Target, alpha-N-acetylgalactosaminide alpha-2,6-sialyltransferase: MQWRDSFGLSQWKQLQSEYLPYGWKNQSFAIIGNTLDLLTHPDNGRVFERKSADACVRCAVVGNGGILNGSGQGKAIDGHDYVFRVNGAVIKGFERDVGSKTSFYGFTTNSVKNSFIAYQQDGFVSVPRDPGISYIFIPAEARDYVMLAAAARGVPVLSGVDKDSRASQIFGYNPEIRQLKMIHPSFIHYVTQRFLKSPWLVLFKDLYMPSTGAMMLMTALHSCDQVSAYGFITDNYKDFSDHYYDRVKKPLVFYANHDMVMEKNLWKTLHSQELLWLYQRETKK
Starting binder, a small helical protein: MTDVERLRQLFFRAIEEQSFDLAFQAISVLVNSDDPKIKEMRQGLAENPDEYAEQMEAIIRREVKGPKGEFMIEFFSMLFDELRKLKEEQEARQ

Predicted complex (target, then binder):
Amino acid sequence: MQWRDSFGLSQWKQLQSEYLPYGWKNQSFAIIGNTLDLLTHPDNGRVFERKSADACVRCAVVGNGGILNGSGQGKAIDGHDYVFRVNGAVIKGFERDVGSKTSFYGFTTNSVKNSFIAYQQDGFVSVPRDPGISYIFIPAEARDYVMLAAAARGVPVLSGVDKDSRASQIFGYNPEIRQLKMIHPSFIHYVTQRFLKSPWLVLFKDLYMPSTGAMMLMTALHSCDQVSAYGFITDNYKDFSDHYYDRVKKPLVFYANHDMVMEKNLWKTLHSQELLWLYQRETKK
Amino acid sequence: MTDVERLRQLFFRAIEEQSFDLAFQAISVLVNSDDPKIKEMRQGLAENPDEYAEQMEAIIRREVKGPKGEFMIEFFSMLFDELRKLKEEQEARQ
């Protein structure tokens, strides 16, 4: 997680070699620096604070995949120490299948706004608001820094594609500073180069990045002692709807800016190596 | 200019101009280049050519209508036909 104390001239220079989301090439020092200066709480710089070095931290990471519809996994999910959710996470009415607990909500400004538009009729009318929740911005574009700064100041966005947008329209309230987190571009670069070095990088460059779900799952794998993945893509993804809250089965929607073939195969591999537990479900044709 | 830059230019020009001559040139660079990044791309696509082909066709049919979309489907079909040949040759040598 990046925050006030992680930013400086050395890091600014180091990250000038790559465009967003992997660095800050051609970005305004004032936009990046002034945004990170607002993140003044030590919690901004970490996922969570460990209460004991000996405690086993169990995390559930919940994607929105249709595999969870009728799964009955809600109690198992809520039994974890921390629960991560992403994007258009509809909870009300689906608690039996997806649980009710949210510790971390991961998103980009683009993904959350599109989710309100696309899934309002499915029940996505607010992001999660659990006591103690943290909101994890994924810095895919400059607008993510601009929106974080507006949220931290409690004011509308003053300029750009999101002009006049308010954090209260996204979160339903003005979050406290300690609730705001942003993934470091170096972590996105590391995940991409080490685990998700898609063939599409050659053609699509910085338009390509890991999915929001992948970024949350990798965050959990680097923070927690045990990680369980629910609602992620599996080999039999065609047997399930795109989302667990779809009223009519819809095929999974692929986008060129993520490599869902590589992500599917990565989760399968990590599961087989016992590095994460992947919820899988057998279905009849 | 690097083979990566050449591949990208040929690929996107082929789509914009709907030119099979440029598409064949792009495929030739993808298949034959010794550039390390292109070798990685070729190998990565060839590991799962049917899955990548299916994913790309679904994206194109949803987002690109008309003759440009039909050209792109044919272009990617030819590209993945070549990658399937490479996968089959690789498996036959094992």

The structures and effects described here were computed by a structure prediction model, not measured, and real binding may differ.

## Step 1: Y52E

Taken alone, the Y52E variant may well bind the target less tightly than the starting design, according to the prediction. Y52 sat on the binder's helix 4, where it packed on the target's W200, D259 and V261 and hydrogen-bonded to D259. In the variant, the model placed the binder differently, with E52 forming a salt bridge to the target's K205 instead. A likely reason is charge: glutamate and D259 are both negative, so the old position would have become uncomfortable. The starting design remained the current lead.

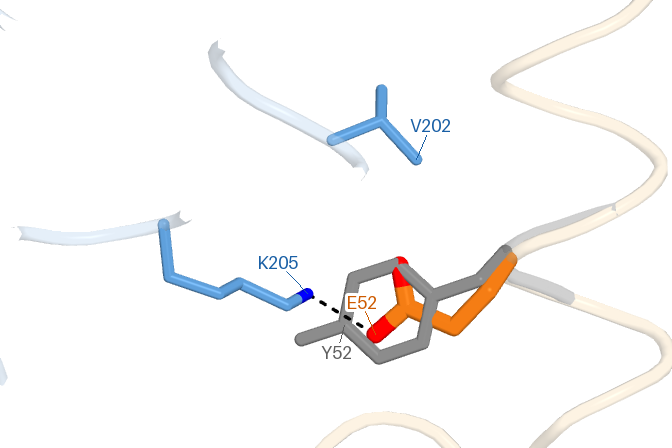
Y52E, with the old binder laid onto the new pose: old side chain in gray, new one in orange, and the target's V202 and K205 in blue. Only one of the repeated predictions is pictured each time, with dashes for its possible hydrogen bonds; the discussion ignores those that don't recur across predictions.

## Step 2: E47D

With E47D, the predicted hold of the binder on the target tightened. This mutation shortened an acidic side chain on helix 3 by one carbon and kept its negative charge. Neither E47 nor D47 made a steady contact with the target, so the contacts do not explain the gain. E47D was carried forward, and the design containing it became the current lead.

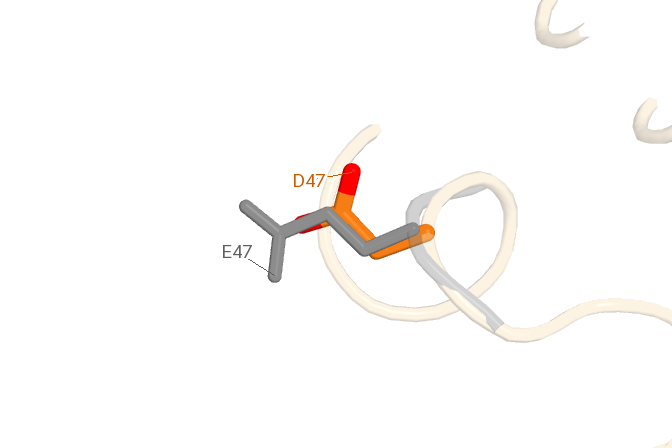
E47D on the binder, with no target residue close enough to be drawn.

## Step 3: F11H, M41F, E51D and E57A

With F11H, M41F, E51D and E57A together, the binder held the target far less firmly in the prediction. In the current lead, F11 on helix 1 packed on the target's L203, and M41 on helix 3 packed on P199, V202 and L203. On helix 4, E51 packed on V261 and paired with the positive charge of K264, while E57 had no steady contact. The model could not settle on a reliable placement for the variant, so its new contacts cannot be read. Nor can the loss be pinned on any one of the mutations. The lead stayed as it was.

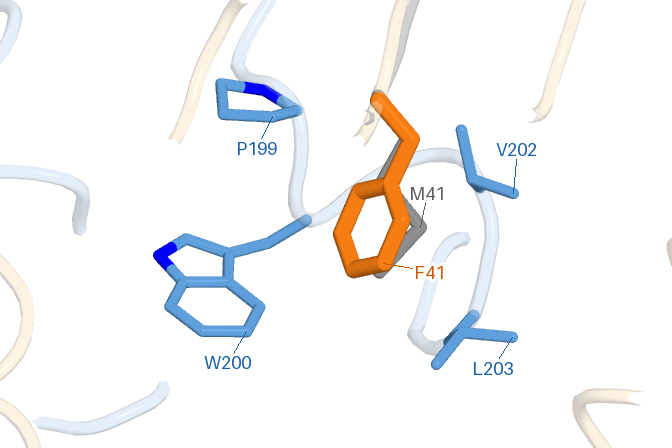
M41F, with the target's P199, W200, V202 and L203.

## Step 4: F11L, E51K, Q55N and F80M

My guess, following the model, is that F11L, E51K, Q55N and F80M together weaken binding severely. F11 and E51 had the roles just described. Q55, on helix 4, packed on the target's F254, and F80, on helix 5, made only light contact with W200. The binder's position again became uncertain. E51K may have contributed, since it put a positive charge where the lead had a negative one facing K264, but the mutations were not separated. None was kept.

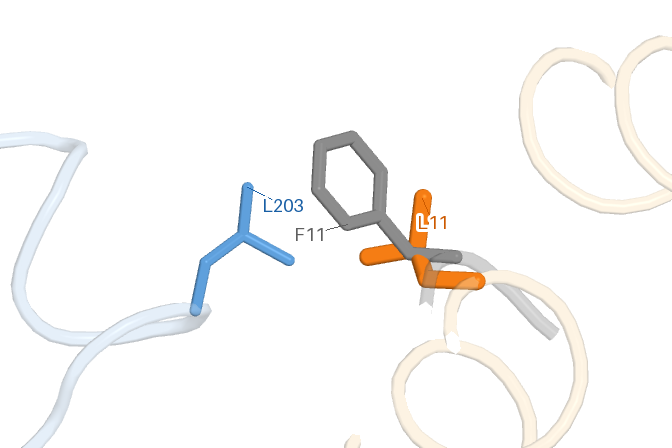
F11L, with the variant laid onto the earlier design's pose, beside the target's L203.

## Step 5: G44M

If the binder undergoes G44M, its complex with the target is expected to form about as readily. G44 lay on helix 3 and only grazed the target's P199; M44 packed on it properly. Elsewhere, M41 gained packing on W200, and the side chain of Q55 gained hydrogen bonds to the backbone of M260 and V261. Against that, R8 on helix 1 lost its hydrogen bond to the backbone of V202 and its packing on K205, and N48 no longer packed on V261. The gains and losses may have roughly cancelled. G44 was retained.

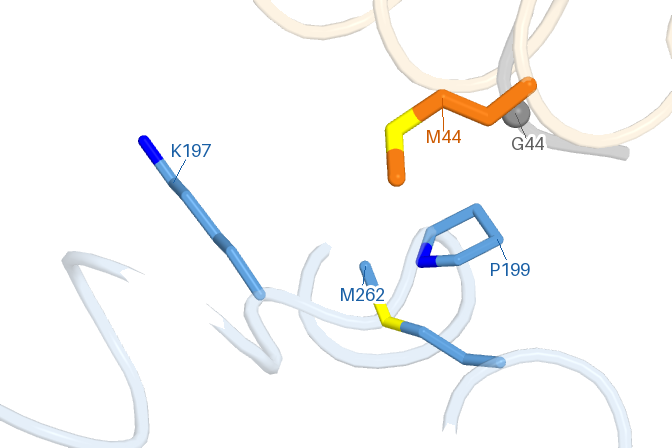
G44M, with the target's K197, P199 and M262.

## Step 6: Q55E

Taken alone, the Q55E variant may well bind the target much less tightly than the current lead, by the model's reckoning. The two side chains are nearly the same size, but glutamine is neutral and glutamate is negatively charged. In the lead, Q55 packed on the aromatic ring of the target's F254. A charge is poorly suited to a greasy surface, which may be why the model lost confidence in where the binder sat. Q55 stayed.

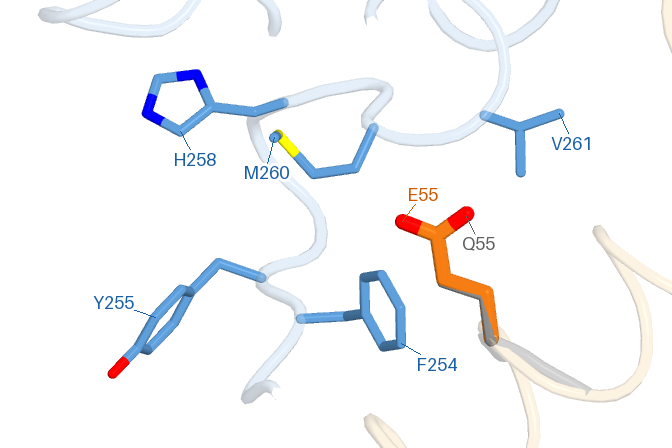
Q55E, with the variant laid onto the earlier design's pose, near the target's F254, Y255, H258, M260 and V261.

## Step 7: F11N, F12Y, L45F and Y52D

With F11N, F12Y, L45F and Y52D together, the predicted hold of the binder on the target loosened greatly. F11 had packed on L203, and its helix 1 neighbor F12 on L203 and F204. L45, on helix 3, had packed on P199 and W200, while Y52 had its packing and its hydrogen bond to D259. No dependable arrangement emerged for the variant. Y52D again set a negative charge near D259, a plausible source of trouble, but its share cannot be isolated here. The lead did not change.

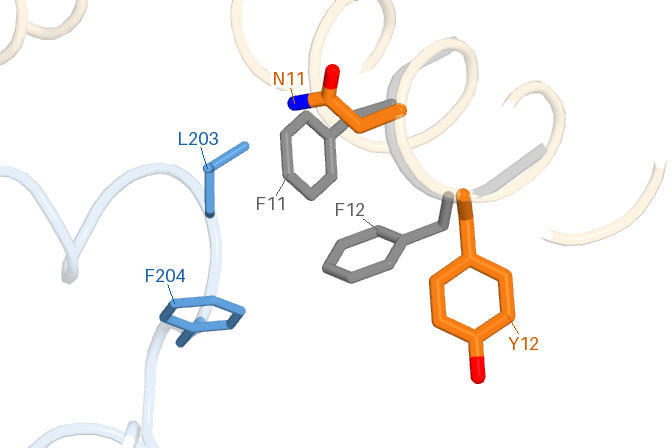
F11N and F12Y, with the variant laid onto the earlier design's pose, near the target's L203 and F204.

## Step 8: R8E, E51L, E54N and Q55G

With R8E, E51L, E54N and Q55G together, the binder held the target far less firmly in the prediction. This time the new contacts could be read, in a shifted pose. E8 formed a salt bridge with K205, where R8 had been a positive charge near another. L51 packed on F254 but gave up the salt bridge to K264, and N54 gave up the one E54 had made with K238. G55 kept only a hydrogen bond between its backbone and that of A256.

The shift also cost E40 its salt bridge with K197 and F12 its packing on F204, though L7 gained packing on V202 and M56 on F204. One new salt bridge probably could not repay the lost ones, but the blame remains shared. All four mutations were dropped.

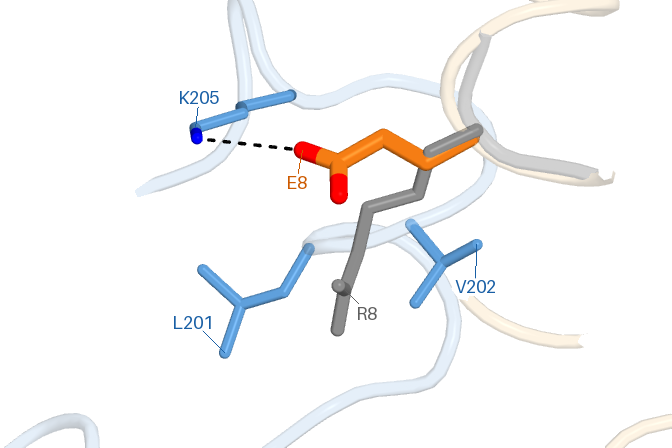
R8E, with the old binder laid onto the new pose, near the target's L201, V202 and K205.

## Step 9: R8Y

My guess, again resting on the model, is that R8Y weakens binding severely. R8 had a side-chain hydrogen bond to the backbone of V202 and packed along K205, despite their like charges. Tyrosine replaced this long, flexible side chain with a rigid ring, which may not have been able to do the same job. The model could not place the variant reliably, so the fate of each contact is unknown. R8 was kept.

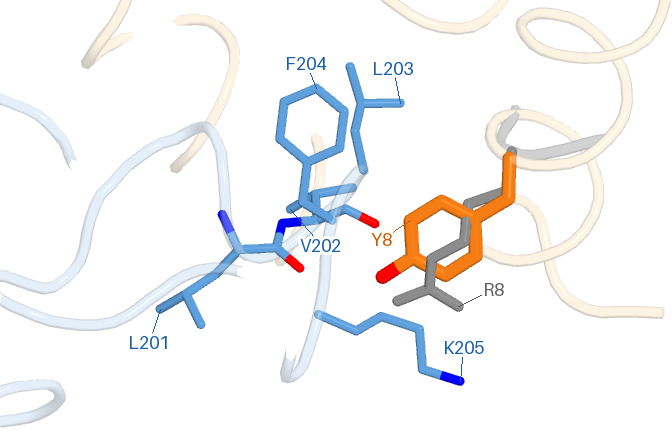
R8Y, with the variant laid onto the earlier design's pose, near the target's L201, V202, L203, F204 and K205.

## Step 10: I59V

If the binder undergoes I59V, its complex with the target is predicted to form about as readily. I59, on helix 4, packed on F254, Y255 and A256. The slightly smaller V59 kept the first two and lost A256. Farther away, F76 gained packing on W200 while E40 lost its packing on K197. Valine is still greasy, which probably preserved most of what mattered. The lead kept I59.

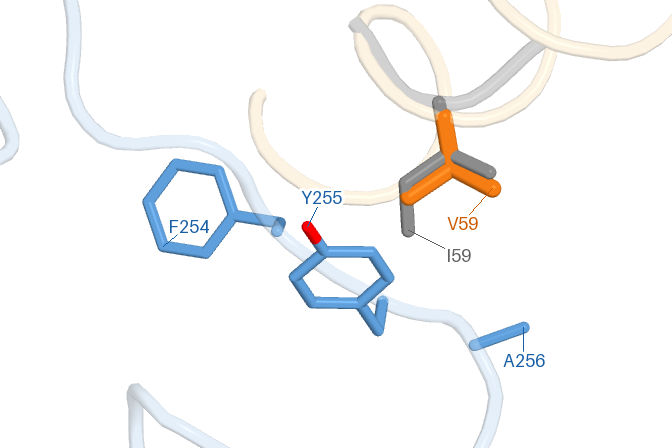
I59V, with the target's F254, Y255 and A256.

## Step 11: L45Q

Taken alone, the L45Q variant may well bind the target much less tightly than the current lead, as the model sees it. L45 packed on the target's P199 and W200, a greasy patch that suits a greasy side chain. Glutamine is of similar size but polar, and that is the likely problem. No trustworthy placement was found for the variant, and L45 remained.

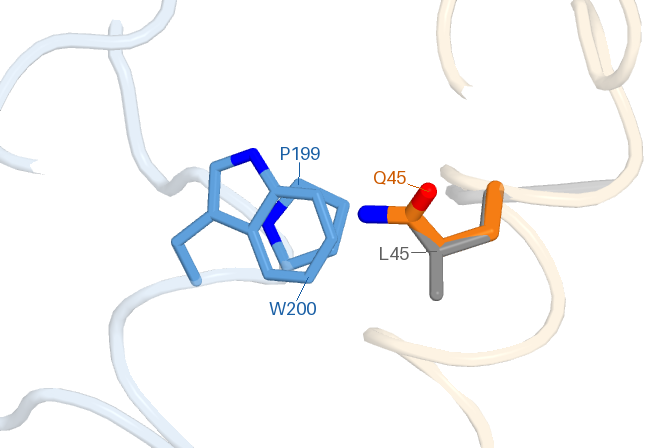
L45Q, with the variant laid onto the earlier design's pose, beside the target's P199 and W200.

## Step 12: R62F

With R62F, the predicted hold of the binder on the target was essentially unchanged. R62, toward the end of helix 4, had a side-chain hydrogen bond to the backbone of F254. F62 could not make that bond, but it packed on V253, which may have compensated. M41 also gained packing on W200, and Q55 gained hydrogen bonds to the backbone of M260 and V261, while R8 lost its contacts with V202 and K205. R62 stayed in the lead.

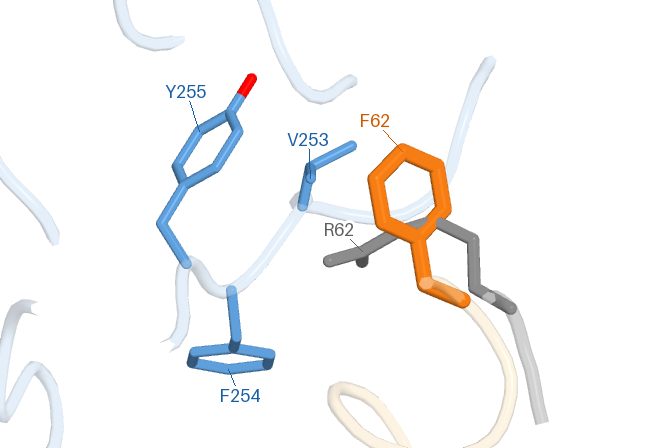
R62F, with the target's V253, F254 and Y255.

## Step 13: F12L

With F12L, the binder held the target more firmly in the prediction. At the site itself this looks odd: F12 had packed on L203 and F204, whereas L12 only brushed F204. R8 also lost its contacts with V202 and K205. In exchange, V4 packed on V202, M41 packed on W200, and Q55 formed a hydrogen bond to the backbone of M260. These distant gains may have helped, but the contacts give no clear explanation. F12L joined E47D in the new current lead.

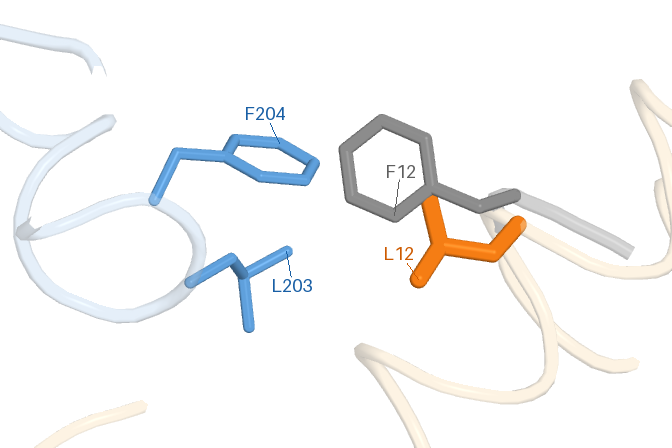
F12L, with the target's L203 and F204.

## Step 14: F11H, L12F, K37E and M56R

My guess, based on the model, is that F11H, L12F, K37E and M56R together strengthen binding. L12F restored the original phenylalanine, which packed on F204 again. H11 still packed on L203, as F11 had, and R56 still packed on W200, as M56 had; arginine can lie well against an aromatic ring. On helix 3, residue 37 stayed only lightly in touch with V202.

R8 regained its hydrogen bond to the backbone of V202, E40 its packing on K197 and N48 its packing on V261. V4 lost V202, and Q55 lost its backbone hydrogen bonds. No single mutation can claim the gain. The new lead carried E47D, F11H, K37E and M56R, with F12 back in place.

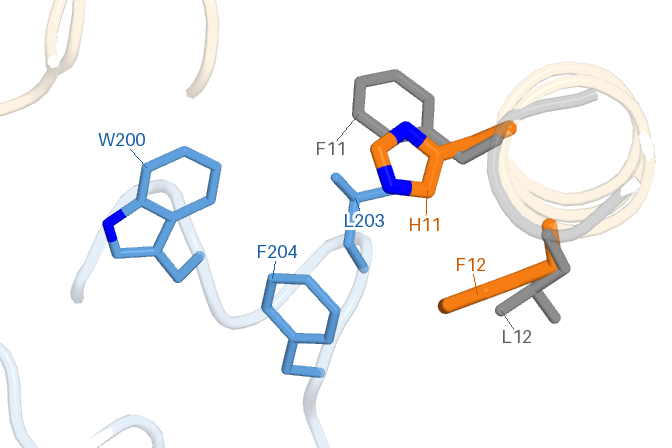
F11H and L12F, with the target's W200, L203 and F204.

## Step 15: Y52E

If the binder undergoes Y52E, now in the new lead, its complex with the target is predicted to form much less readily. Y52 packed on P199, W200, D259 and V261 and hydrogen-bonded to D259. Glutamate lacks the aromatic ring and brings a negative charge toward D259, the same likely conflict as in the first step. Here the model found no dependable pose at all. Y52 was retained.

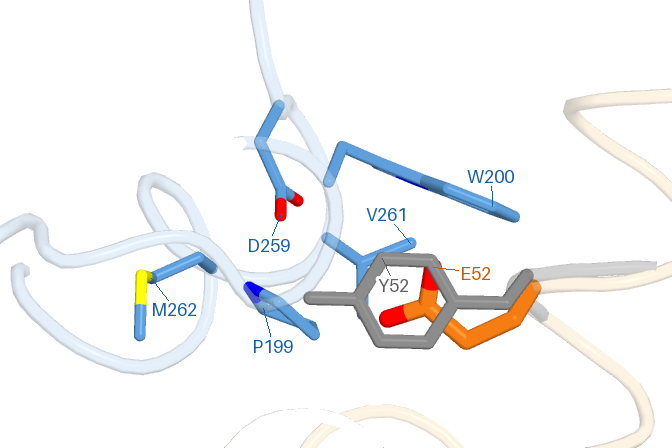
Y52E, with the variant laid onto the earlier design's pose, near the target's P199, W200, D259, V261 and M262.

## Step 16: R8I

Taken alone, the R8I variant may well bind the target less tightly than the current lead, the model suggests. R8 now packed on L203 and hydrogen-bonded through its side chain to the backbone of V202 and L203. I8 merely skimmed both residues. Isoleucine is shorter and cannot make side-chain hydrogen bonds, a probable reason for the loss. Q55 gained packing on V261, evidently not enough to compensate. R8 stayed.

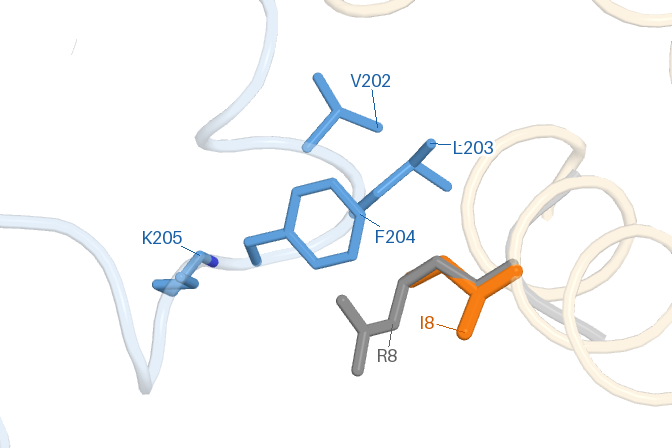
R8I, with the target's V202, L203, F204 and K205.

## Step 17: I59F

With I59F, the predicted hold of the binder on the target loosened. I59 had packed on F254, Y255 and A256, but F59 kept only A256, and nearby R62 lost its packing on V253. Phenylalanine is greasy too, so its larger size is the likelier culprit. The lead kept I59.

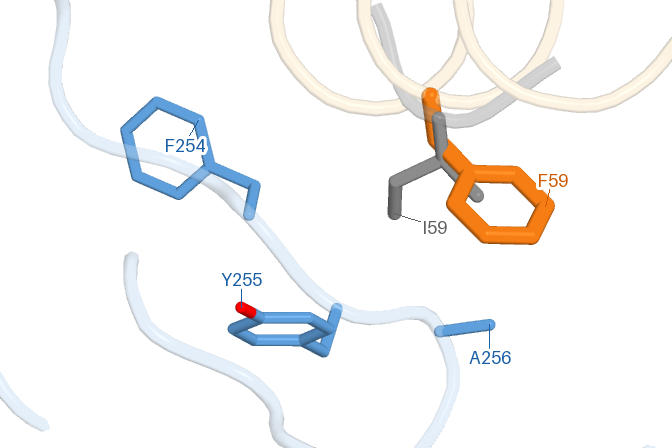
I59F, with the target's F254, Y255 and A256.

The best design overall was therefore the one reached in step 14. It differs from the start by F11H, K37E, E47D and M56R, and it is predicted to bind far more strongly.

Final binder: MTDVERLRQLHFRAIEEQSFDLAFQAISVLVNSDDPEIKEMRQGLADNPDEYAEQREAIIRREVKGPKGEFMIEFFSMLFDELRKLKEEQEARQ

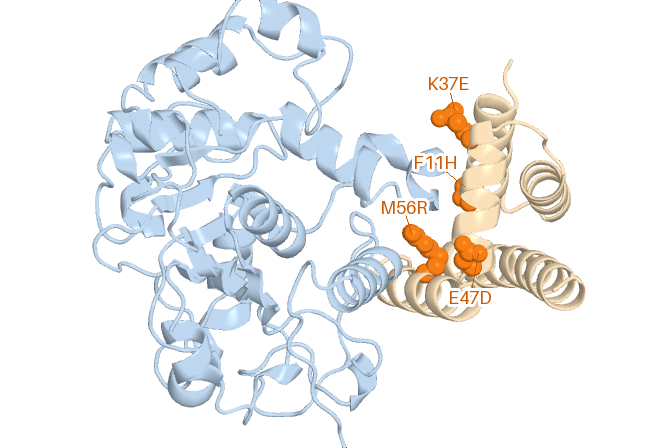
The whole final complex, with the target in pale blue, the binder in pale orange, and the side chains that differ from the start as orange spheres.

## What this target wants from a binder

The predictions favor a greasy and aromatic core against the target's P199, W200, L203 and F204. L45 should stay greasy, since glutamine there was costly. M41 also serves this patch, but its replacement was tested only in company. Position 11 accepted histidine within a successful group, and position 12 appeared in improved designs as both leucine and phenylalanine, so neither has a settled best choice.

Y52 is the clearest single requirement: an aromatic side chain that can hydrogen-bond to D259. Avoid an acid there. Position 8 favors arginine, which reaches the backbone of V202 and L203; tyrosine and isoleucine both did worse.

Around F254, keep residue 55 neutral, with glutamine the safest choice. Position 59 wants a medium-sized greasy side chain: isoleucine or valine, not phenylalanine. Position 62 is more forgiving, as arginine and phenylalanine scored alike.

Finally, the target's lysines invite acids: E40 toward K197, E51 toward K264 and E54 toward K238. Keeping them is sensible, though changes at 51 and 54 were tried only in groups and E40 was never replaced. E47D helped without touching the target, a reminder that contacts alone do not account for every predicted gain.